The target is a DUF6979 family protein from Citrobacter.

Target sequence: MGNYEKAALLAHRIIVDNHKDPTDAWADAIFALSDSPAVRNKVCPKVTFIALAESGFLQGVDSRASTRKVGILWKRAQEAAQYILLNPDATHDELCESLGYWDRQGSFKLIMTLSKYGVLQQPA

Starting binder: SEIEVDDLYEDAVIVIEKKEKVSPLSEIALDIFALAEKQFPNSKTTEEKEQLVVNTLENYFDQ

Co-folded model of the target and the binder:
């Protein structure tokens, strides 16, 4: 399991247990897992996690108004999460093919890990 | 702010995906600089915006 997958699981626990907002929870998680500036500053998995947390896709995390603009990464996070909820056994290749986007930034693997660990849910 | 830099990255991804197979990196960098000027019209220097372009490209292409 890579750093971004671990960060997502840890950040989810930080939100639920410590009531931190998703941006701060991600920062705490990724800083605890890696000293690498490249890993700590990677935008795509960060925005993906925050999009899901703010949109009600994470168990025990209430939806809230977006702190960021709804851009391409935000929309892809929601589309991928919806696909995985309907297709929990989908491979990374099946997800990429279905969405027409070949993710190499770690975001789809992060969402698949959230689903595997029972964190991913359909928003209310 | 971090949020505004992430918003710049969102727009930059669109440019990179559209042009990476058909344009030189220098053209893509100029397009991202224009996005940085739009995102930070009064709050960052030219040198800071140039550094944001470099950081954006490194973030996208670095594994």
């Amino acid at each position: 399991m890579g750093n971004y997958e671990k960060a997502a699981l840890l950040a989810h626990r930080i939100i639920v247990d410590n009531h931190k907002d998703p941006t701060d929870a991600w920062a705490d998680a990724i800083f605890a897992l890696s000293d690498s500036p490249a890993v700590r500053n990677k935008v795509c998995p960060k925005v993906t996690f925050i999009a899901l947390a703010e949109s009600g896709f994470l168990q025990g995390v209430d939806s809230r108004a977006s702190t960021r603009k709804v851009g391409i990464l935000w929309k892809r996070a929601q589309e991928a999460a919806q696909y995985i909820l309907l297709n929990p056994d989908a491979t990374h290749d099946e997800l990429c093919e279905s969405l027409g986007y070949w993710d190499r930034q770690g975001s789809f693997k992060l969402i698949m890990t959230l689903s595997k660990y029972g964190v991913l849910q359909q928003p209310a | 702010s971090e949020i505004e830099v992430d918003d710049l990255y969102e727009d930059a991804v669109i440019v990179i995906e559209k042009k990476e197979k058909v344009s030189p990196l220098s053209e893509i960098a100029l397009d991202i600089f224009a996005l940085a000027e739009k995102q930070f019209p009064n709050s960052k220097t030219t040198e800071e915006k140039e550094q944001l372009v470099v950081n954006t490209l490194e973030n996208y292409f670095d594994q």

All structures and binding effects here are computed predictions, not experimental measurements.

The first trial is D6F. The binder's Asp6, in helix 1, rests against the target's Val43 and Val47 and forms salt bridges with its Lys46 and Arg68. Think of D6F as a large predicted downgrade to binding. Phe6 lies against the same residues but cannot pair with their charges, which probably matters more than the added hydrophobic surface. The starting design remains the incumbent.

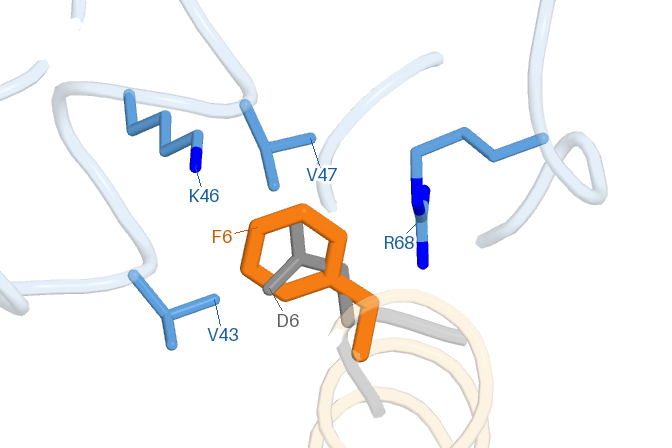
D6F beside target Val43, Lys46, Val47 and Arg68, with the old side chain gray, the new one orange and target residues blue. Throughout, dashed lines are the polar contacts of just the one model drawn; the text goes by what most predictions agree on, which may be fewer bonds.

The second trial combines D6N with Y9R. Along with Asp6, this replaces the binder's Tyr9, which sits against target Val43 and Leu73. I'd call the pair a heavy loser for predicted binding. No reliable pose emerges, so I can't read contacts or split the blame, but removing an acid and adding a base seems a poor match for this positively charged surface.

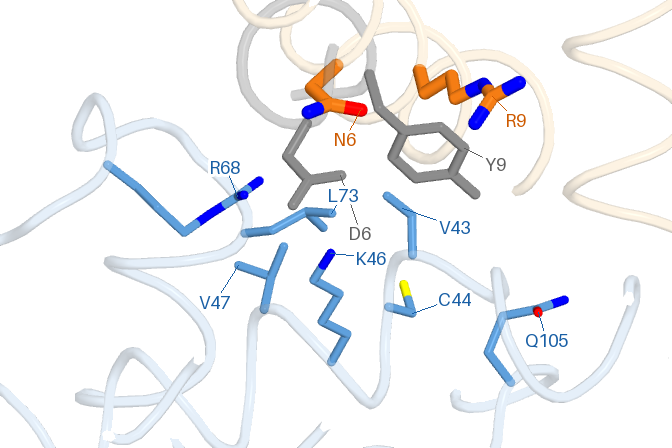
D6N and Y9R with target Val43, Lys46, Arg68 and Leu73.

Next comes E17F. The binder's Glu17, further along helix 1, pairs with target Arg76 and leans on Tyr101. The predicted outcome is a loss of affinity. Phe17 touches target Tyr101 and Trp102, but that aromatic contact apparently doesn't repay the missing salt bridge.

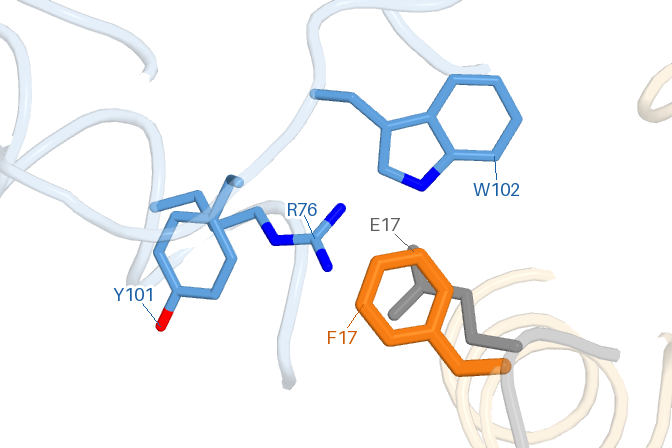
E17F with target Arg76, Tyr101 and Trp102.

N59I moves to helix 3, where the binder's Asn59 hydrogen-bonds to the backbone of target Asn41 and Val43 and nestles against Lys42 and Val43. When N59I is introduced, the modelled complex is much weaker. Ile59 keeps the packing and a main-chain bond to Lys42, but its side chain cannot hydrogen-bond, likely leaving the target's backbone unsatisfied.

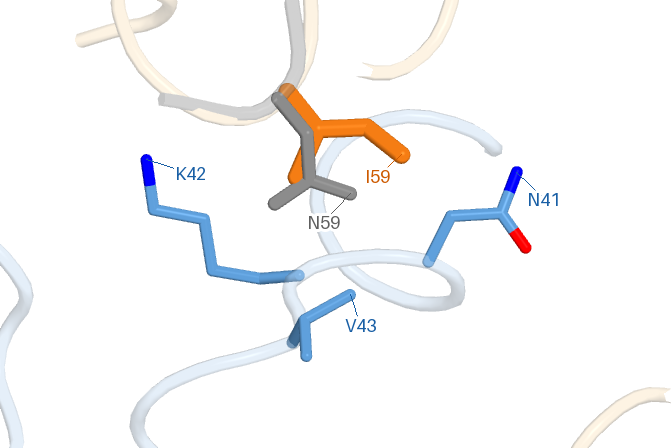
N59I with target Asn41, Lys42 and Val43.

The fifth trial pairs E10A with N59F, again replacing Asn59. The binder's Glu10 lies against target Gly71 and Leu73 and hydrogen-bonds to the backbone of Ile72, Leu73 and Trp74. The resulting binder is expected to be far looser than the incumbent, and it has no dependable pose. Each swap removes a side chain that bonds to target backbone, so either could be responsible.

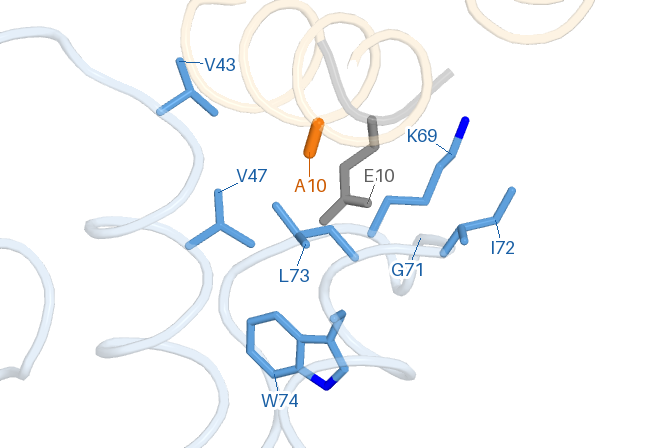
E10A with target Gly71, Ile72, Leu73 and Trp74.

Now take I3N with Y60T. The binder's Ile3 touches target Thr67 and Arg68, while its Tyr60 makes a main-chain hydrogen bond to target Gln105. Think of this pair as a major downgrade to computed binding. Asn3 hydrogen-bonds to Thr67 and Arg68, and Thr60 keeps the Gln105 bond, but the binder's Asp7 and Glu10 lose their bonds to target Lys69 and Trp74, respectively. This trial alone can't say which swap is at fault.

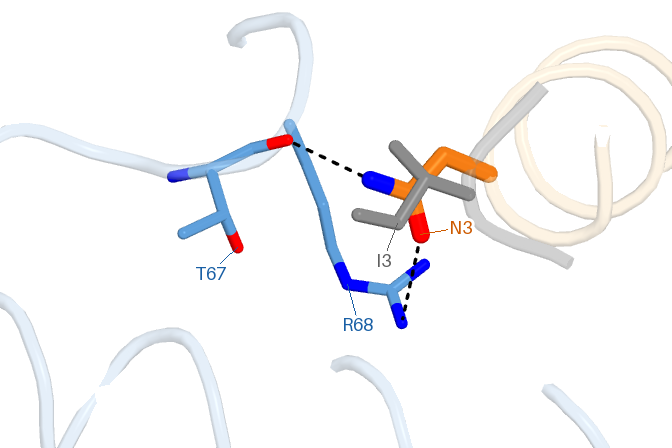
I3N with target Thr67 and Arg68.

N59D puts an acid in place of the binder's Asn59, the amide that bonds to the backbone of target Asn41 and Val43. I'd call N59D a predicted winner for binding the target. Asp59 gives up the Asn41 bond, keeps the one to Val43 and adds a salt bridge with Lys42, while binder Tyr60 gains a hydrogen bond to target Arg104. Unlike isoleucine, aspartate can both accept a backbone hydrogen bond and complement the lysine, which probably explains the difference. This design becomes the incumbent.

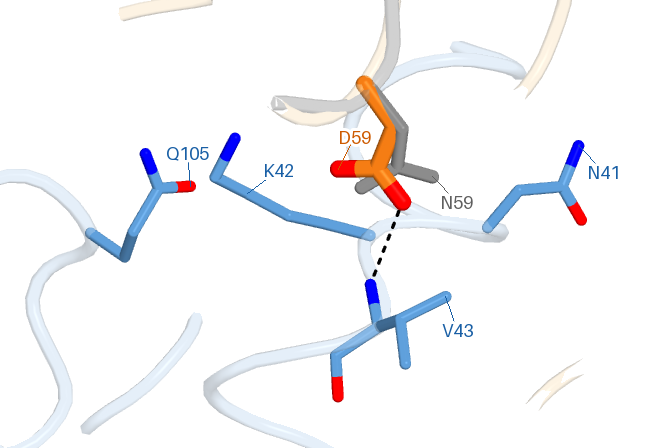
N59D with target Asn41, Lys42 and Val43.

The eighth trial tests E2N and Y9L. In the incumbent, Glu2 pairs with target Lys46, and Tyr9 covers target Val43 and Leu73. The prediction is a drop in affinity. Asn2 only grazes target Asn41, Leu9 reaches Val43 but not Leu73, and binder Asp59 loses its salt bridge. Lost charge pairing and reduced coverage could both contribute.

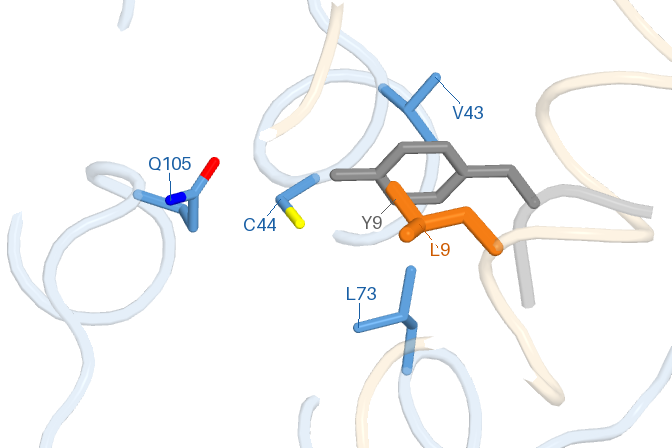
Y9L with target Val43, Cys44, Leu73 and Gln105.

I3N returns alone, replacing the binder isoleucine that sits against target Thr67 and Arg68. With this swap, the modelled complex is about as tight as before. Asn3 hydrogen-bonds to both residues and still lies against Arg68, apparently an even trade. That points toward Y60T in the sixth trial, although the background now includes N59D. The incumbent keeps Ile3.

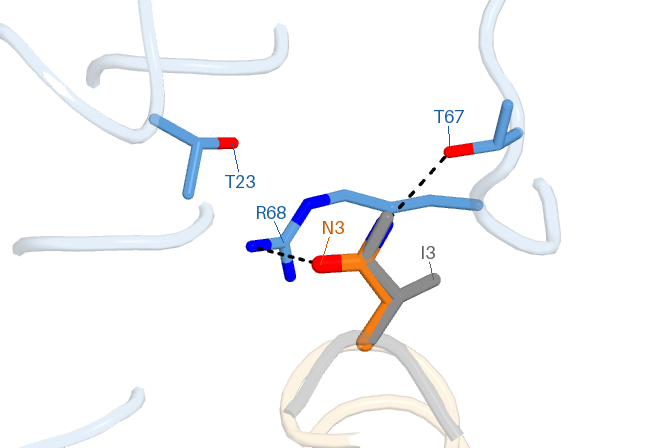
I3N with target Thr23, Thr67 and Arg68.

The tenth trial brings I14V and E20K. The binder's Ile14 contacts target Ile72, and its Glu20 forms a salt bridge with target Arg104. The resulting design is predicted to bind more tightly than the incumbent. Val14 still meets Ile72, and Lys20 finds no lasting partner. Elsewhere, binder Glu17 settles against target Tyr101 and binder Gln63 against Arg104, while Tyr60 loses its Arg104 bond. These contacts don't clearly explain the gain, and neither swap can be credited alone. Both join N59D in the new incumbent.

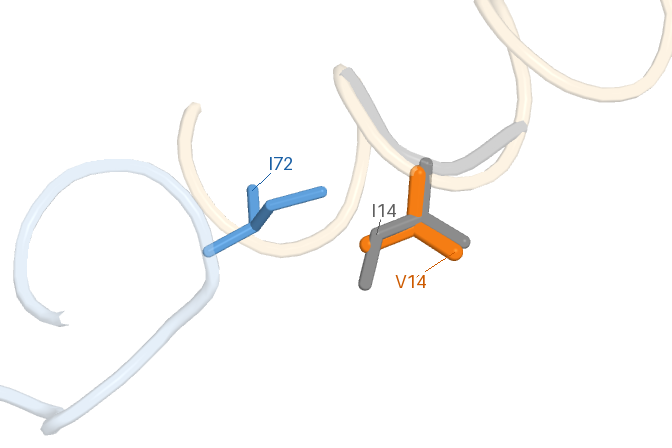
I14V with target Ile72.

Next are D6Y and D7E. The binder's Asp6 pairs with target Lys46 and Arg68, while its Asp7 lies along target Lys69 and bonds to that residue's backbone. Think of these swaps as a steep downgrade to predicted binding. Tyr6 touches Val47 and Arg68 and bonds to the Lys69 backbone, whereas Glu7 only leans on Lys69. As with D6F, the salt bridges from position 6 vanish, a likely part of the cost.

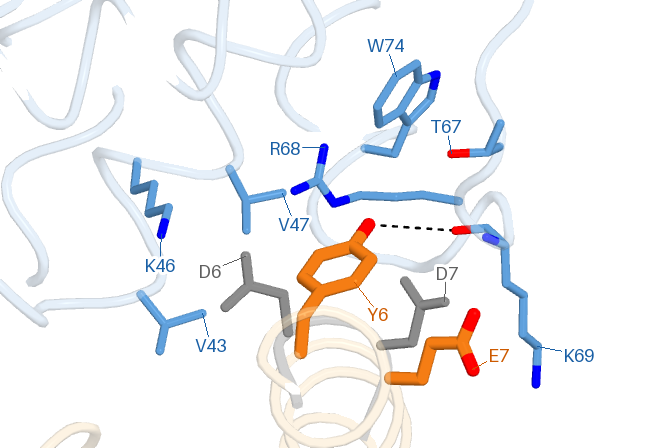
D6Y and D7E with target Lys46, Val47, Arg68 and Lys69.

D6I with D11Y replaces the binder's Asp6 and also its Asp11, which makes a salt bridge with target Lys69. I'd call this combination a big loser for modelled binding. Ile6 hardly reaches its target neighbors, and Tyr11 just brushes Lys69. Binder Asp7 leaves Lys69 for Arg68, evidently too little to offset removing acids from this basic patch.

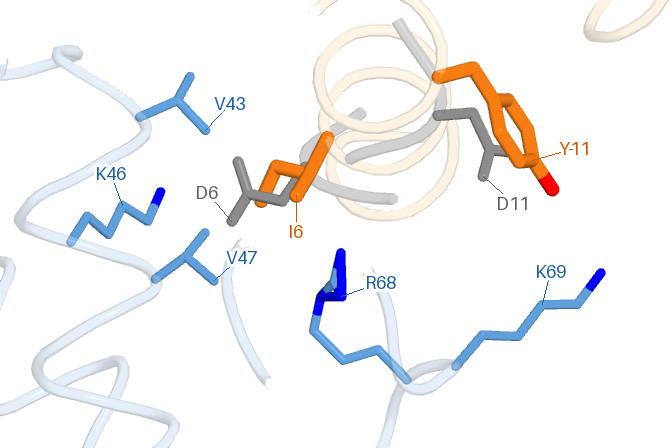
D6I and D11Y with target Val43, Lys46, Val47, Arg68 and Lys69.

Y9S changes only the binder's Tyr9, whose ring spans target Val43 and Leu73. The computed outcome is a large loss of affinity. There is no trustworthy pose to inspect, but serine is presumably too small and polar to cover that hydrophobic patch. This fits the earlier losses involving leucine and arginine here.

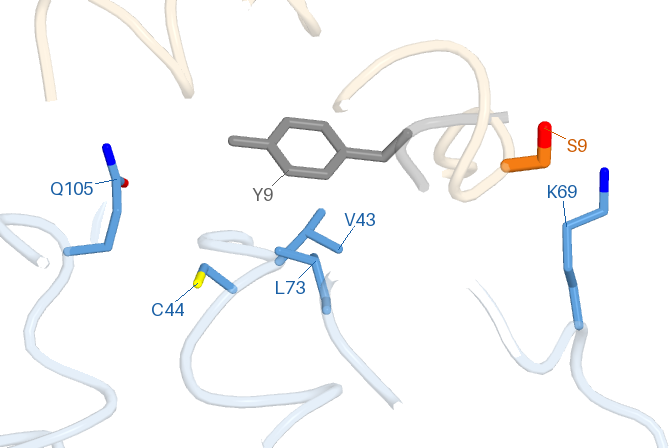
Y9S laid onto the earlier design's pose, with target Val43, Cys44 and Leu73.

I3Y replaces the binder's Ile3, which in the incumbent touches target Arg68. Once I3Y is introduced, the predicted complex is far weaker. Tyr3 merely skims target Lys69, and binder Glu2 and Glu10 lose their links to target Lys46 and Trp74, respectively. Since asparagine is tolerated here, the likely problem is a bulky ring disturbing how helix 1 sits.

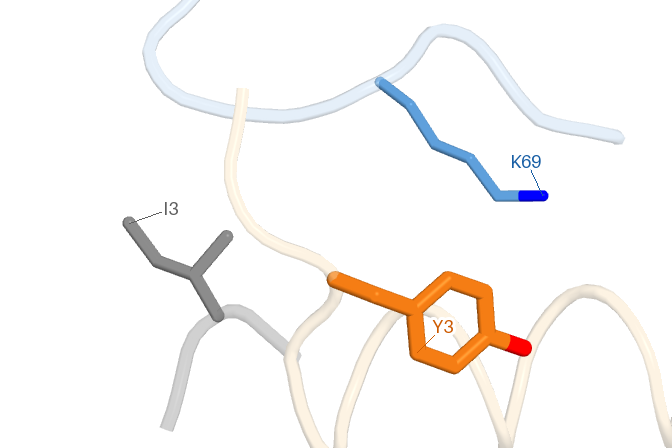
I3Y with target Lys69, the old binder laid onto the new pose.

The fifteenth trial joins E2R and E17Q. The binder's Glu2 and Glu17 form salt bridges with target Lys46 and Arg76, respectively. This variant is expected to bind much more loosely than the incumbent. Arg2 scarcely meets Lys46, which now shares its charge, and Gln17 hydrogen-bonds to Arg76 and Tyr101 without an ion pair. Losing negative charge at both ends of the helix probably hurts, though I can't separate the effects.

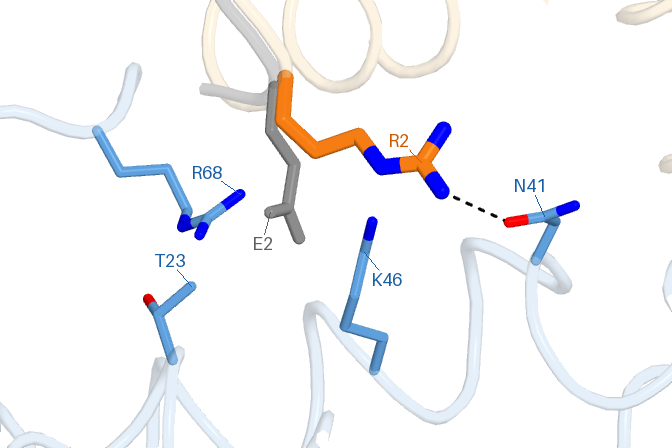
E2R with target Asn41, Lys46 and Arg68.

D7E by itself lengthens the binder's Asp7, which lies along target Lys69 and bonds to its backbone. Think of D7E as a downgrade to predicted binding. Glu7 keeps those contacts, but binder Asp11 no longer rests against Lys69, and binder Val13 slips off target Leu73. With the charge unchanged, the extra length probably nudges the helix out of place. The loss is smaller than with D6Y included, suggesting that both swaps hurt in the eleventh trial.

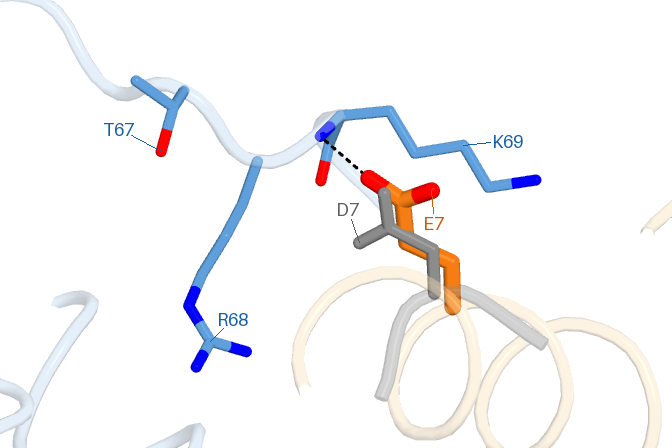
D7E with target Thr67, Arg68 and Lys69.

The best design overall carries I14V, E20K and N59D, and it is predicted to bind far better than the start, with a confidently modelled interface.

Final binder: SEIEVDDLYEDAVVVIEKKKKVSPLSEIALDIFALAEKQFPNSKTTEEKEQLVVNTLEDYFDQ

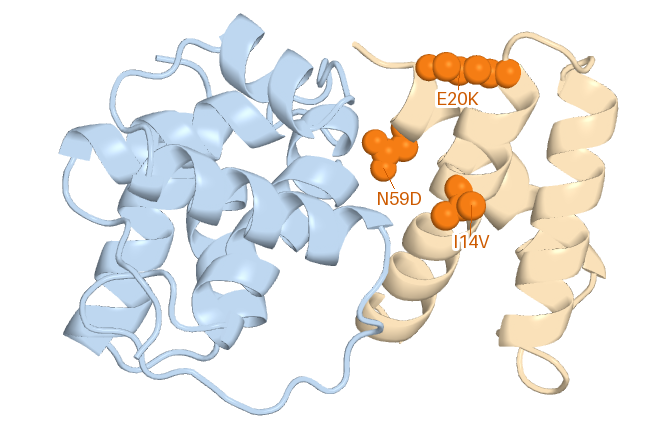
The final complex, with the target pale blue, the binder pale orange and the side chains that differ from the start as orange spheres.

For this target, the predictions favor an acidic face on binder helix 1. That means Asp6 between target Lys46 and Arg68, the short Asp7 at Lys69, and Glu17 at Arg76. Glu2 at Lys46, Asp11 at Lys69 and Glu10 against the backbone from Ile72 to Trp74 also look worth keeping, although they were only changed alongside other residues.

Among those charges, the predictions favor a large ring at binder position 9 over target Val43 and Leu73, with Val13 and Val14 meeting target Ile72. Position 3 accepts isoleucine or asparagine. On helix 3, aspartate does best at position 59, engaging target Lys42 and the Val43 backbone, and Tyr60 is probably best retained. Lys20 comes with a predicted gain despite having no steady contact, so not every salt bridge is essential.

The changes to avoid, going by these predictions, are hydrophobic replacements at binder positions 6, 17 and 59, a bulky ring at 3, a longer acid at 7 and a small side chain at 9.